# Editing a minibinder against a JAB domain-containing protein

The binder covered a surface of the JAB domain-containing protein built mostly from strands and loops. The strands offered a largely hydrophobic floor, and a neighbouring loop displayed phenylalanine, methionine and proline. Polar and charged side chains lay around them.

Target sequence: MVSPKWSGLGWPESGEHGQIWRMACLDHSWRKSTHEDATTLYFDGDFMPIGSRRFAGKEDGVSPDWSLVMGDMLVFGARFLILQHNHPSGDPSPSMSDIVVTRSLCAMLRPLRLKLIDHVIWAGDRHYSFRANGLM

Starting binder sequence: MRPRFSARFLRAFPFLRRLLGDDPDDDAALSDEYEGGDDPAVRQLFRFVEANPRLRRYLRALRRNLSDDEFADELFKYLLIAEALVDDD

Modelled complex:
């Protein structure tokens, strides 16, 4: 739980994951972390936001636990995934490790008919989209 | 404080904000008005909102409760989805 200012948002549709997800989805504090933190955002087939998870990393890298990500997608009933992480350095350019991880995740999801929508790196006010740059 | 977004998103945001207002008559007029944009992903995002009442209600609730900057941050995620789905076509 990162910010109580989101905790009162009304939502006409709810489930036990929906309320927690909406607060976590709106939390952008990970963008300012001094470490490379990653988040996974989960969406159902109607593009509704249904869950999220944050992974803490190191100053120079983060490695999300794929077993947790796959478990999340099953538990939430997710169809779509957005992966994000920050670069505390201020440089949003992907490392080779970021590229390998992204391609690996795409390959893992494809046979399950789940889709990584994009991987986005945030560095201050700048960002880098893997899809927009042809790295997916 | 302004979020940093692509030029395409910044051009579309005022129309998306109006589309997600409480007046349903704006939906059709705004969709036609924006067709002159050059971005099929933004057009697809308009279609998502028009075709999905649950998503539309959610985004309208966000619009009512968030600042413009915060709301733009949330809409950016849906532009990412729209881009990915257009690319698959």
């Amino acid at each position: 739980m990162v910010s109580p200012k989101w905790s009162g948002l009304g939502w006409p549709e709810s489930g036990e994951h929906g309320q927690i997800w909406r607060m976590a989805c709106l939390d952008h504090s990970w963008r300012k972390s001094t470490h490379e933190d990653a988040t996974t955002l989960y969406f159902d087939g109607d593009f509704m936001p249904i869950g999220s998870r944050r992974f803490a990393g190191k100053e120079d890298g983060v490695s999300p636990d794929w077993s947790l990500v796959m478990g999340d997608m099953l538990v939430f009933g997710a169809r779509f995934l957005i992966l994000q992480h920050n670069h505390p350095s201020g440089d949003p350019s992907p490392s080779m490790s970021d590229i390998v991880v992204t391609r690996s995740l795409c390959a893992m999801l494809r046979p399950l008919r789940l889709k990584l929508i994009d991987h986005v790196i945030w560095a201050g006010d700048r960002h880098y989209s893997f899809r927009a740059n042809g790295l997916m | 404080m302004r979020p940093r977004f692509s030029a395409r998103f910044l051009r579309a945001f005022p129309f998306l904000r109006r589309l997600l207002g409480d007046d349903p008559d704006d939906d059709a007029a705004l969709s036609d008005e924006y067709e002159g944009g050059d971005d099929p992903a933004v057009r697809q995002l308009f279609r998502f909102v028009e075709a999905n009442p649950r998503l539309r209600r959610y985004l309208r609730a966000l619009r009512r409760n968030l600042s413009d900057d915060e709301f733009a941050d949330e809409l950016f995620k849906y532009l990412l989805i729209a881009e990915a789905l257009v690319d698959d076509d």

The binder's fifth helix lay across the strands, while its third and fourth helices met the target loop carrying F47, M48 and P49. All structures and binding effects here were predicted by computation, and none was measured. Each design was made from the current lead, initially the starting binder, and compared with it.

## Design 1: A61L

A61L, in helix 4, left computed binding about level. Alanine had no steady target contact, whereas the longer leucine reached target L9 and G10. This added contact brought no evident benefit, and the edit was not kept.

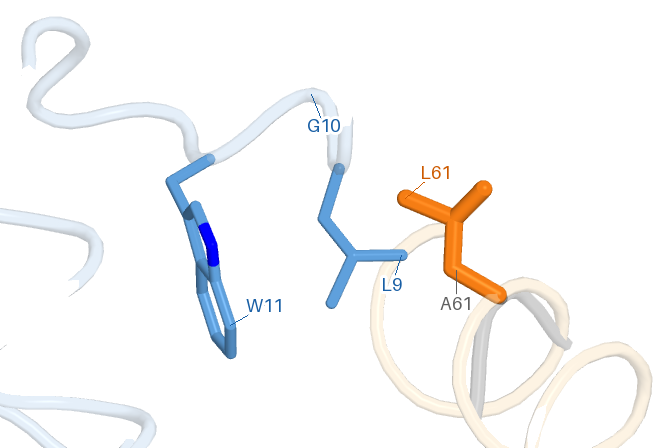
A61L near target L9, G10 and W11, with the old side chain gray, the new one orange and target residues blue. Only one of the repeated predictions is pictured each time, with dashes for its possible hydrogen bonds; the text goes by what most predictions agree on, which may be fewer bonds.

## Design 2: R4K+E74Q+A84G

With R4K+E74Q+A84G, the design ranked lower than the current lead. Binder loop residue 4 traded its salt bridge to target D125 for a backbone hydrogen bond. In helix 5, Q74 preserved the glutamate's contacts, but glycine gave up the packing of A84 against target I117 and R131. Either loss could have contributed.

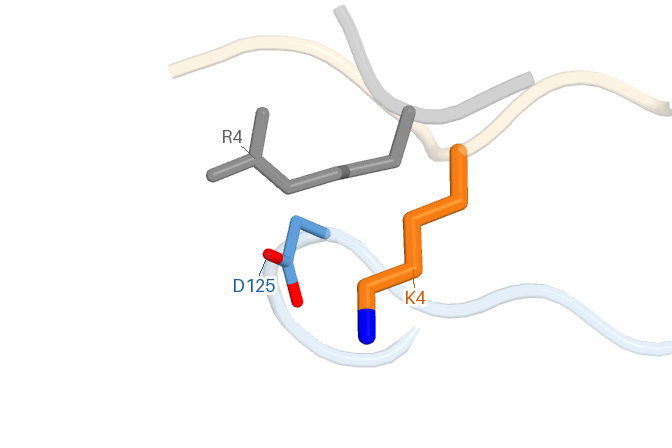
R4K beside target D125.

## Design 3: Y58K

Y58K sent computed binding far down. The helix 4 tyrosine had rested against target W11, R22, M48 and P49, and the lysine variant could not be placed reliably. A flexible, charged chain was probably a poor substitute for a broad ring on this largely nonpolar patch.

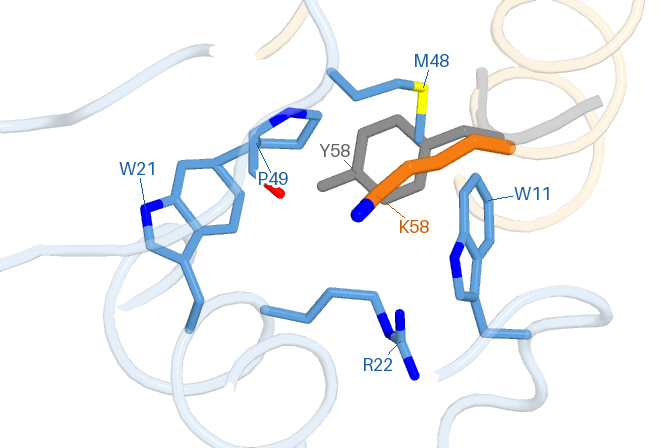
Y58K laid onto the earlier pose, with target W11, W21, R22, M48 and P49.

## Design 4: L55E

The L55E design scored far below the current lead. Leucine, in helix 4, had touched target M48, and no dependable binding arrangement emerged with glutamate. The likely cost was placing a charge that prefers water against a hydrophobic side chain.

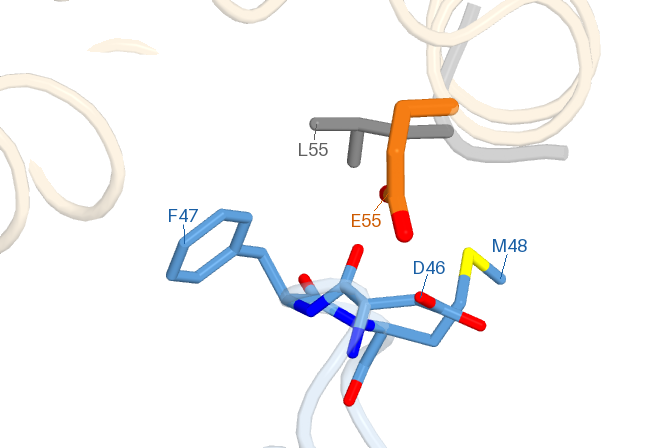
L55E laid onto the earlier pose, beside target D46, F47 and M48.

## Design 5: K77Y

K77Y raised computed binding, and this design became the current lead. The helix 5 lysine had touched target L41 and hydrogen-bonded to the backbone of target C25. Tyrosine kept the L41 contact, added packing against target I82 and Q84, and formed hydrogen bonds with target H28, R31 and Q84.

Its ring appeared to suit the hydrophobic floor, and its hydroxyl the polar rim. Elsewhere, binder L85 gained contact with target F80, while binder L62 left target L26 and binder D87 lost its salt bridge to target R131.

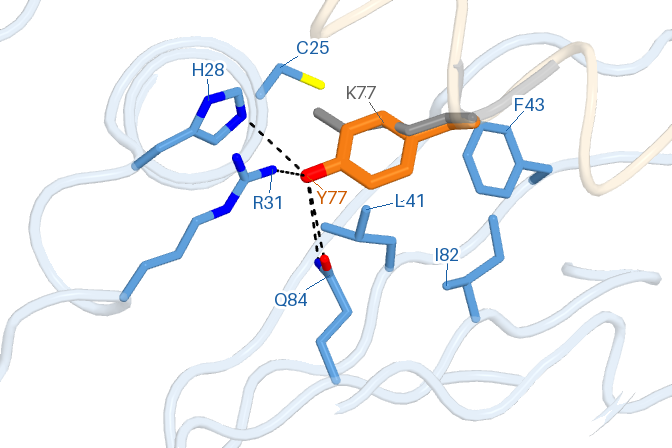
K77Y among target C25, H28, R31, L41, I82 and Q84.

## Design 6: D73Q

D73Q, in helix 5, ranked alongside the current lead and was not kept. Glutamine stayed against target H28 and replaced a salt bridge to target R31 with hydrogen bonds to both residues, apparently an even exchange.

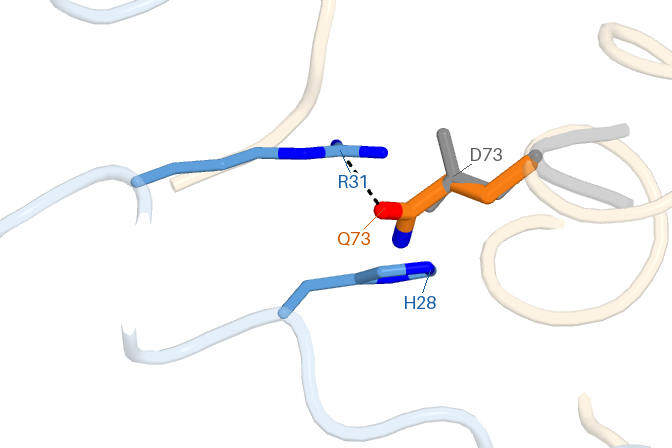
D73Q beside target H28 and R31.

## Design 7: N65H+L66W+Y77E

Computed binding went down with N65H+L66W+Y77E. Binder position 65, in helix 4, remained free of steady contacts, and W66 in the following loop reached target L26. E77 retained hydrogen bonds to target H28 and Q84, but lost the bond to R31 and the packing against Q84. Removing the ring was a plausible cause, though it was not tested alone.

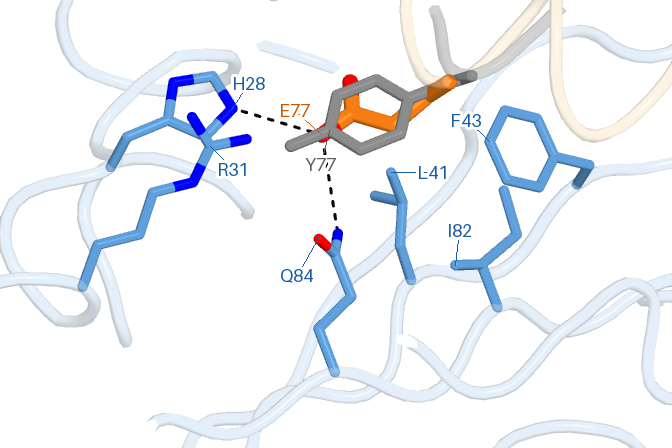
Y77E among target H28, R31, L41, I82 and Q84.

## Design 8: E74Y+F76M+Y78M

E74Y+F76M+Y78M, all in helix 5, ranked far lower. In the current lead, E74 only grazed the target, but F76 lay against target W122 and H127, and Y78 against target F43 and F47. The variant's placement was too uncertain to interpret. Methionines may have filled those aromatic sites poorly, or the new tyrosine may have been too bulky.

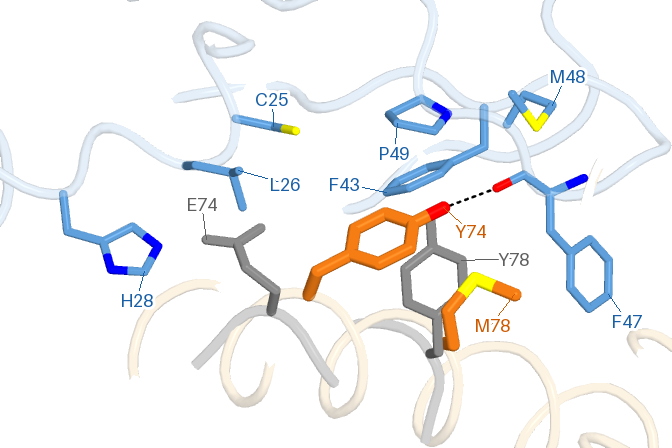
E74Y and Y78M with target L26, H28, F43 and F47.

## Design 9: E70Y+E74I+Y77L

The combination E70Y+E74I+Y77L scored below the current lead. Along helix 5, Y70 gained contact with target L26, and I74 with target M23. L77 still met target L41 and I82 but could not make tyrosine's hydrogen bonds. This suggested that hydrophobic packing was only part of tyrosine's value, although the other edits clouded the comparison.

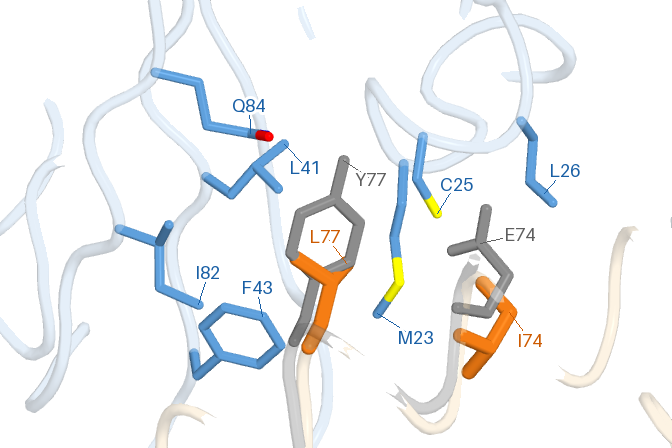
Y77L and E74I with target M23, L26, L41, I82 and Q84.

## Design 10: L66D

After L66D, computed binding fell steeply. Neither side chain at this binder loop position made steady target contact, yet the binder shifted on the target. Direct contacts did not explain the drop; aspartate may have disturbed the loop connecting helices 4 and 5.

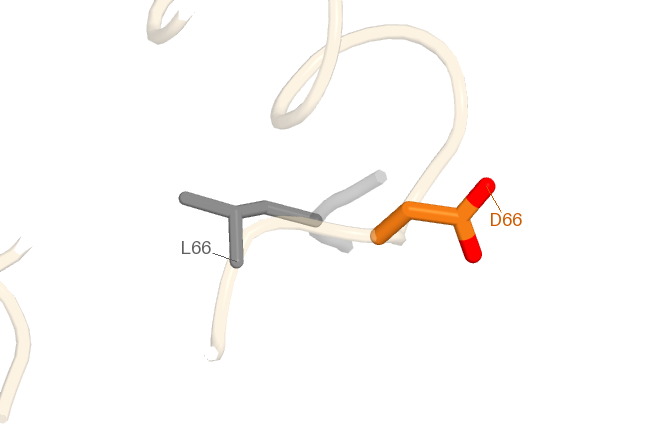
L66D with the old binder laid onto the new pose and no target residue close enough to draw.

## Design 11: Y58I+E74D+A84V

Y58I+E74D+A84V scored far below the current lead and yielded no trustworthy model of the complex. The edits removed the ring beside target M48 and P49, shortened a lightly engaged glutamate, and added bulk against target I117 and R131. Ring loss echoed Y58K, but could not take sole blame.

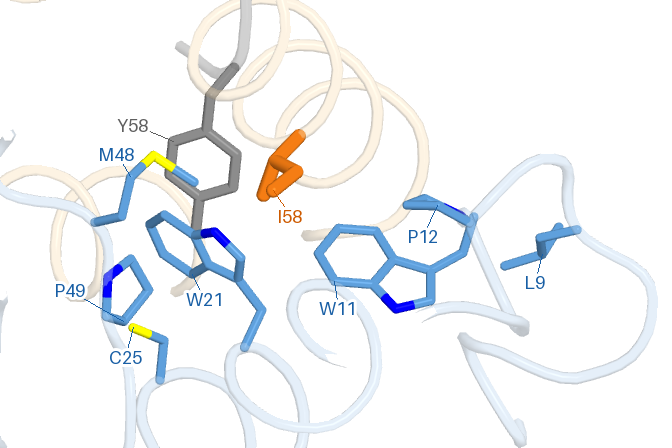
Y58I near target W11, W21, M48 and P49.

## Design 12: F48H+N65I+D73N

The design carrying F48H+N65I+D73N ranked lower. Binder residue 48, in helix 3, still touched target F47, and I65 newly reached target L9. N73 made a hydrogen bond to target R31 in place of the salt bridge. The more polar histidine may have suited target F47 less well, but the edits were not separated.

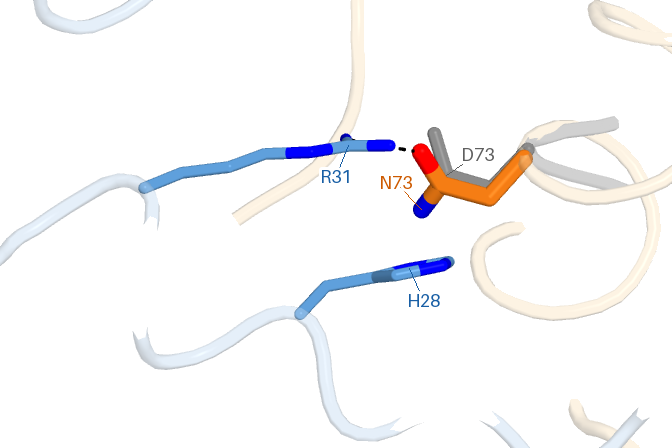
D73N beside target H28 and R31.

## Design 13: N52S

N52S made little difference to computed binding and was set aside. Asparagine, in the loop before helix 4, had leaned on target F47, while the smaller serine only brushed target D46. The asparagine's contact seemed dispensable.

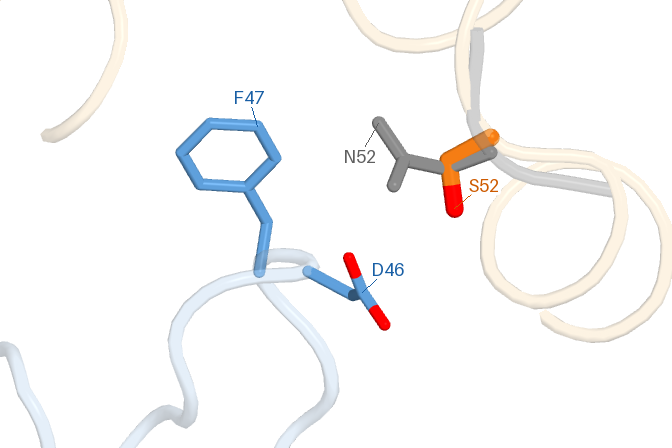
N52S beside target D46 and F47.

## Design 14: E74Q

On its own, E74Q scored about even with the current lead and was not adopted. Glutamine exchanged glancing contact with target L26 and H28 for a hydrogen bond to the backbone of target C25, while binder Y78 lost contact with target F43. A negative charge appeared unnecessary here.

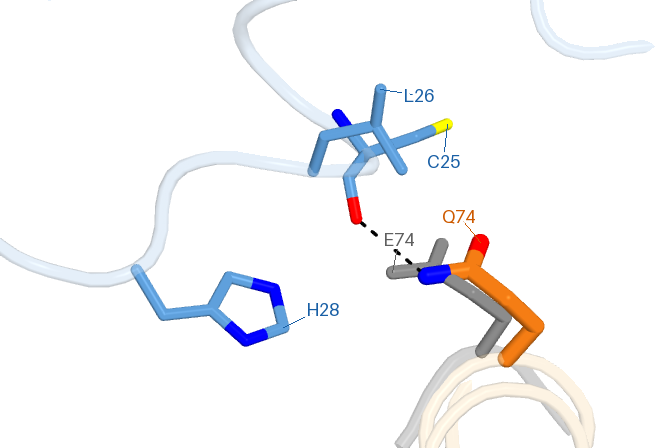
E74Q with target C25, L26 and H28.

## Design 15: F13L+F48M+D73Q

With F13L+F48M+D73Q, computed binding went up, and all three edits joined K77Y in the current lead. Binder position 13, in helix 1, had no steady target contact before or after. The binder's new M48 took over packing against target F47, and Q73 again hydrogen-bonded to target H28 and R31.

Because D73Q alone had been neutral, the gain probably involved F13L, F48M or the combination. Flexible methionine might have fitted the target's ring better, but the contacts did not settle this.

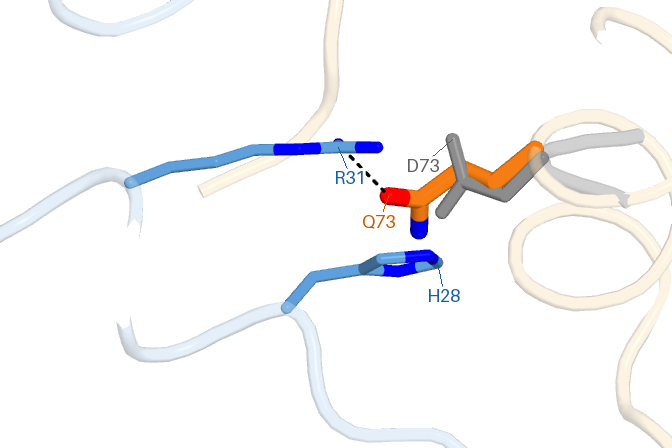
D73Q with target H28 and R31.

## Design 16: R8S+Y58F+N65R

R8S+Y58F+N65R ranked about the same, so the current lead stayed. Binder position 8, in helix 1, remained without a steady partner, and R65 reached target W21. F58 kept contact with target M48 and P49 and added W11 and I20. Alongside the lysine and isoleucine variants, this suggested that the ring mattered more than its hydroxyl.

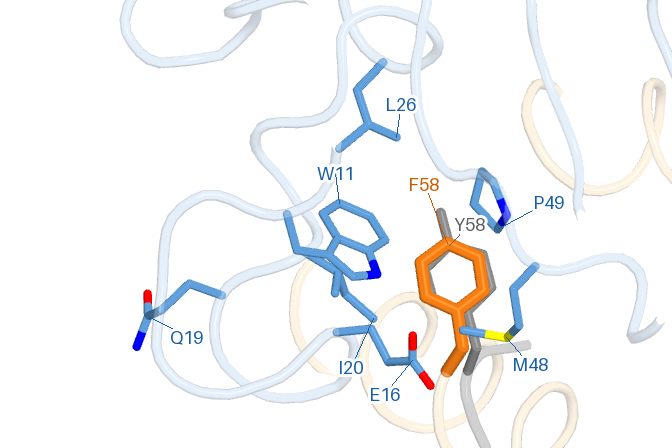
Y58F among target W11, I20, M48 and P49.

## Design 17: N52S

Repeated on the current lead, N52S again left computed binding essentially unchanged and was not kept. This time, serine replaced the contact with target F47 with a hydrogen bond to the backbone of target D46, seemingly a balanced trade.

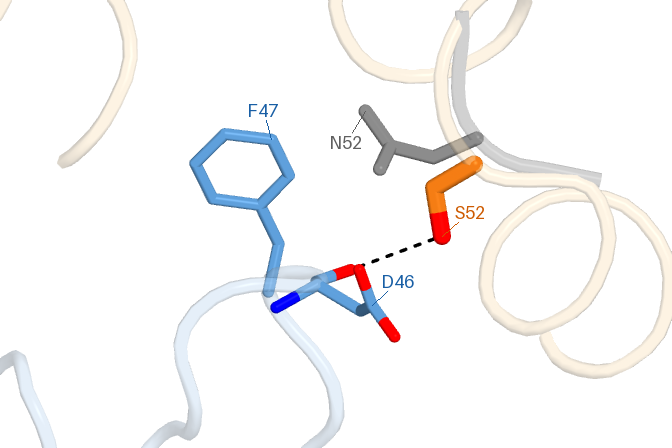
N52S near target D46 and F47.

## What this target wants from a binder

The best overall was design 15, carrying F13L+F48M+D73Q+K77Y. It ranked far higher than the starting binder.

Final binder sequence: MRPRFSARFLRALPFLRRLLGDDPDDDAALSDEYEGGDDPAVRQLFRMVEANPRLRRYLRALRRNLSDDEFAQELFYYLLIAEALVDDD

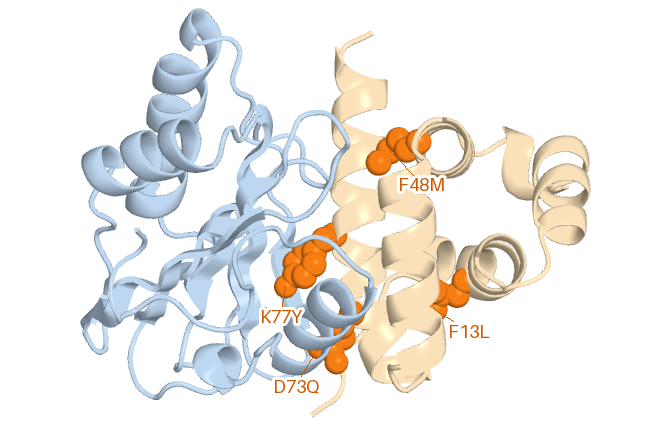
The final complex, with the target pale blue, the binder pale orange and side chains changed from the start as orange spheres.

The predictions favored tyrosine at binder position 77, where it combined packing against target L41 and I82 with hydrogen bonds to target H28, R31 and Q84. Around target F47, M48 and P49, they favored nonpolar binder side chains: leucine at 55, an aromatic ring at 58 and, as part of a combined change, methionine at 48.

Binder F76, Y78, L80, I81, A84 and L85 supplied further packing, while R4, R54, D87 and D88 formed salt bridges, though none of these was tested alone. Binder positions 52, 73 and 74 tolerated certain neutral polar replacements.

The predictions disfavored the charges tried at binder positions 55, 58 and 66, even though the last had no steady target contact. Designs that removed the rings at 58 or 76 to 78 also ranked lower, and extra contacts at the edge of the site were no guarantee of better computed binding.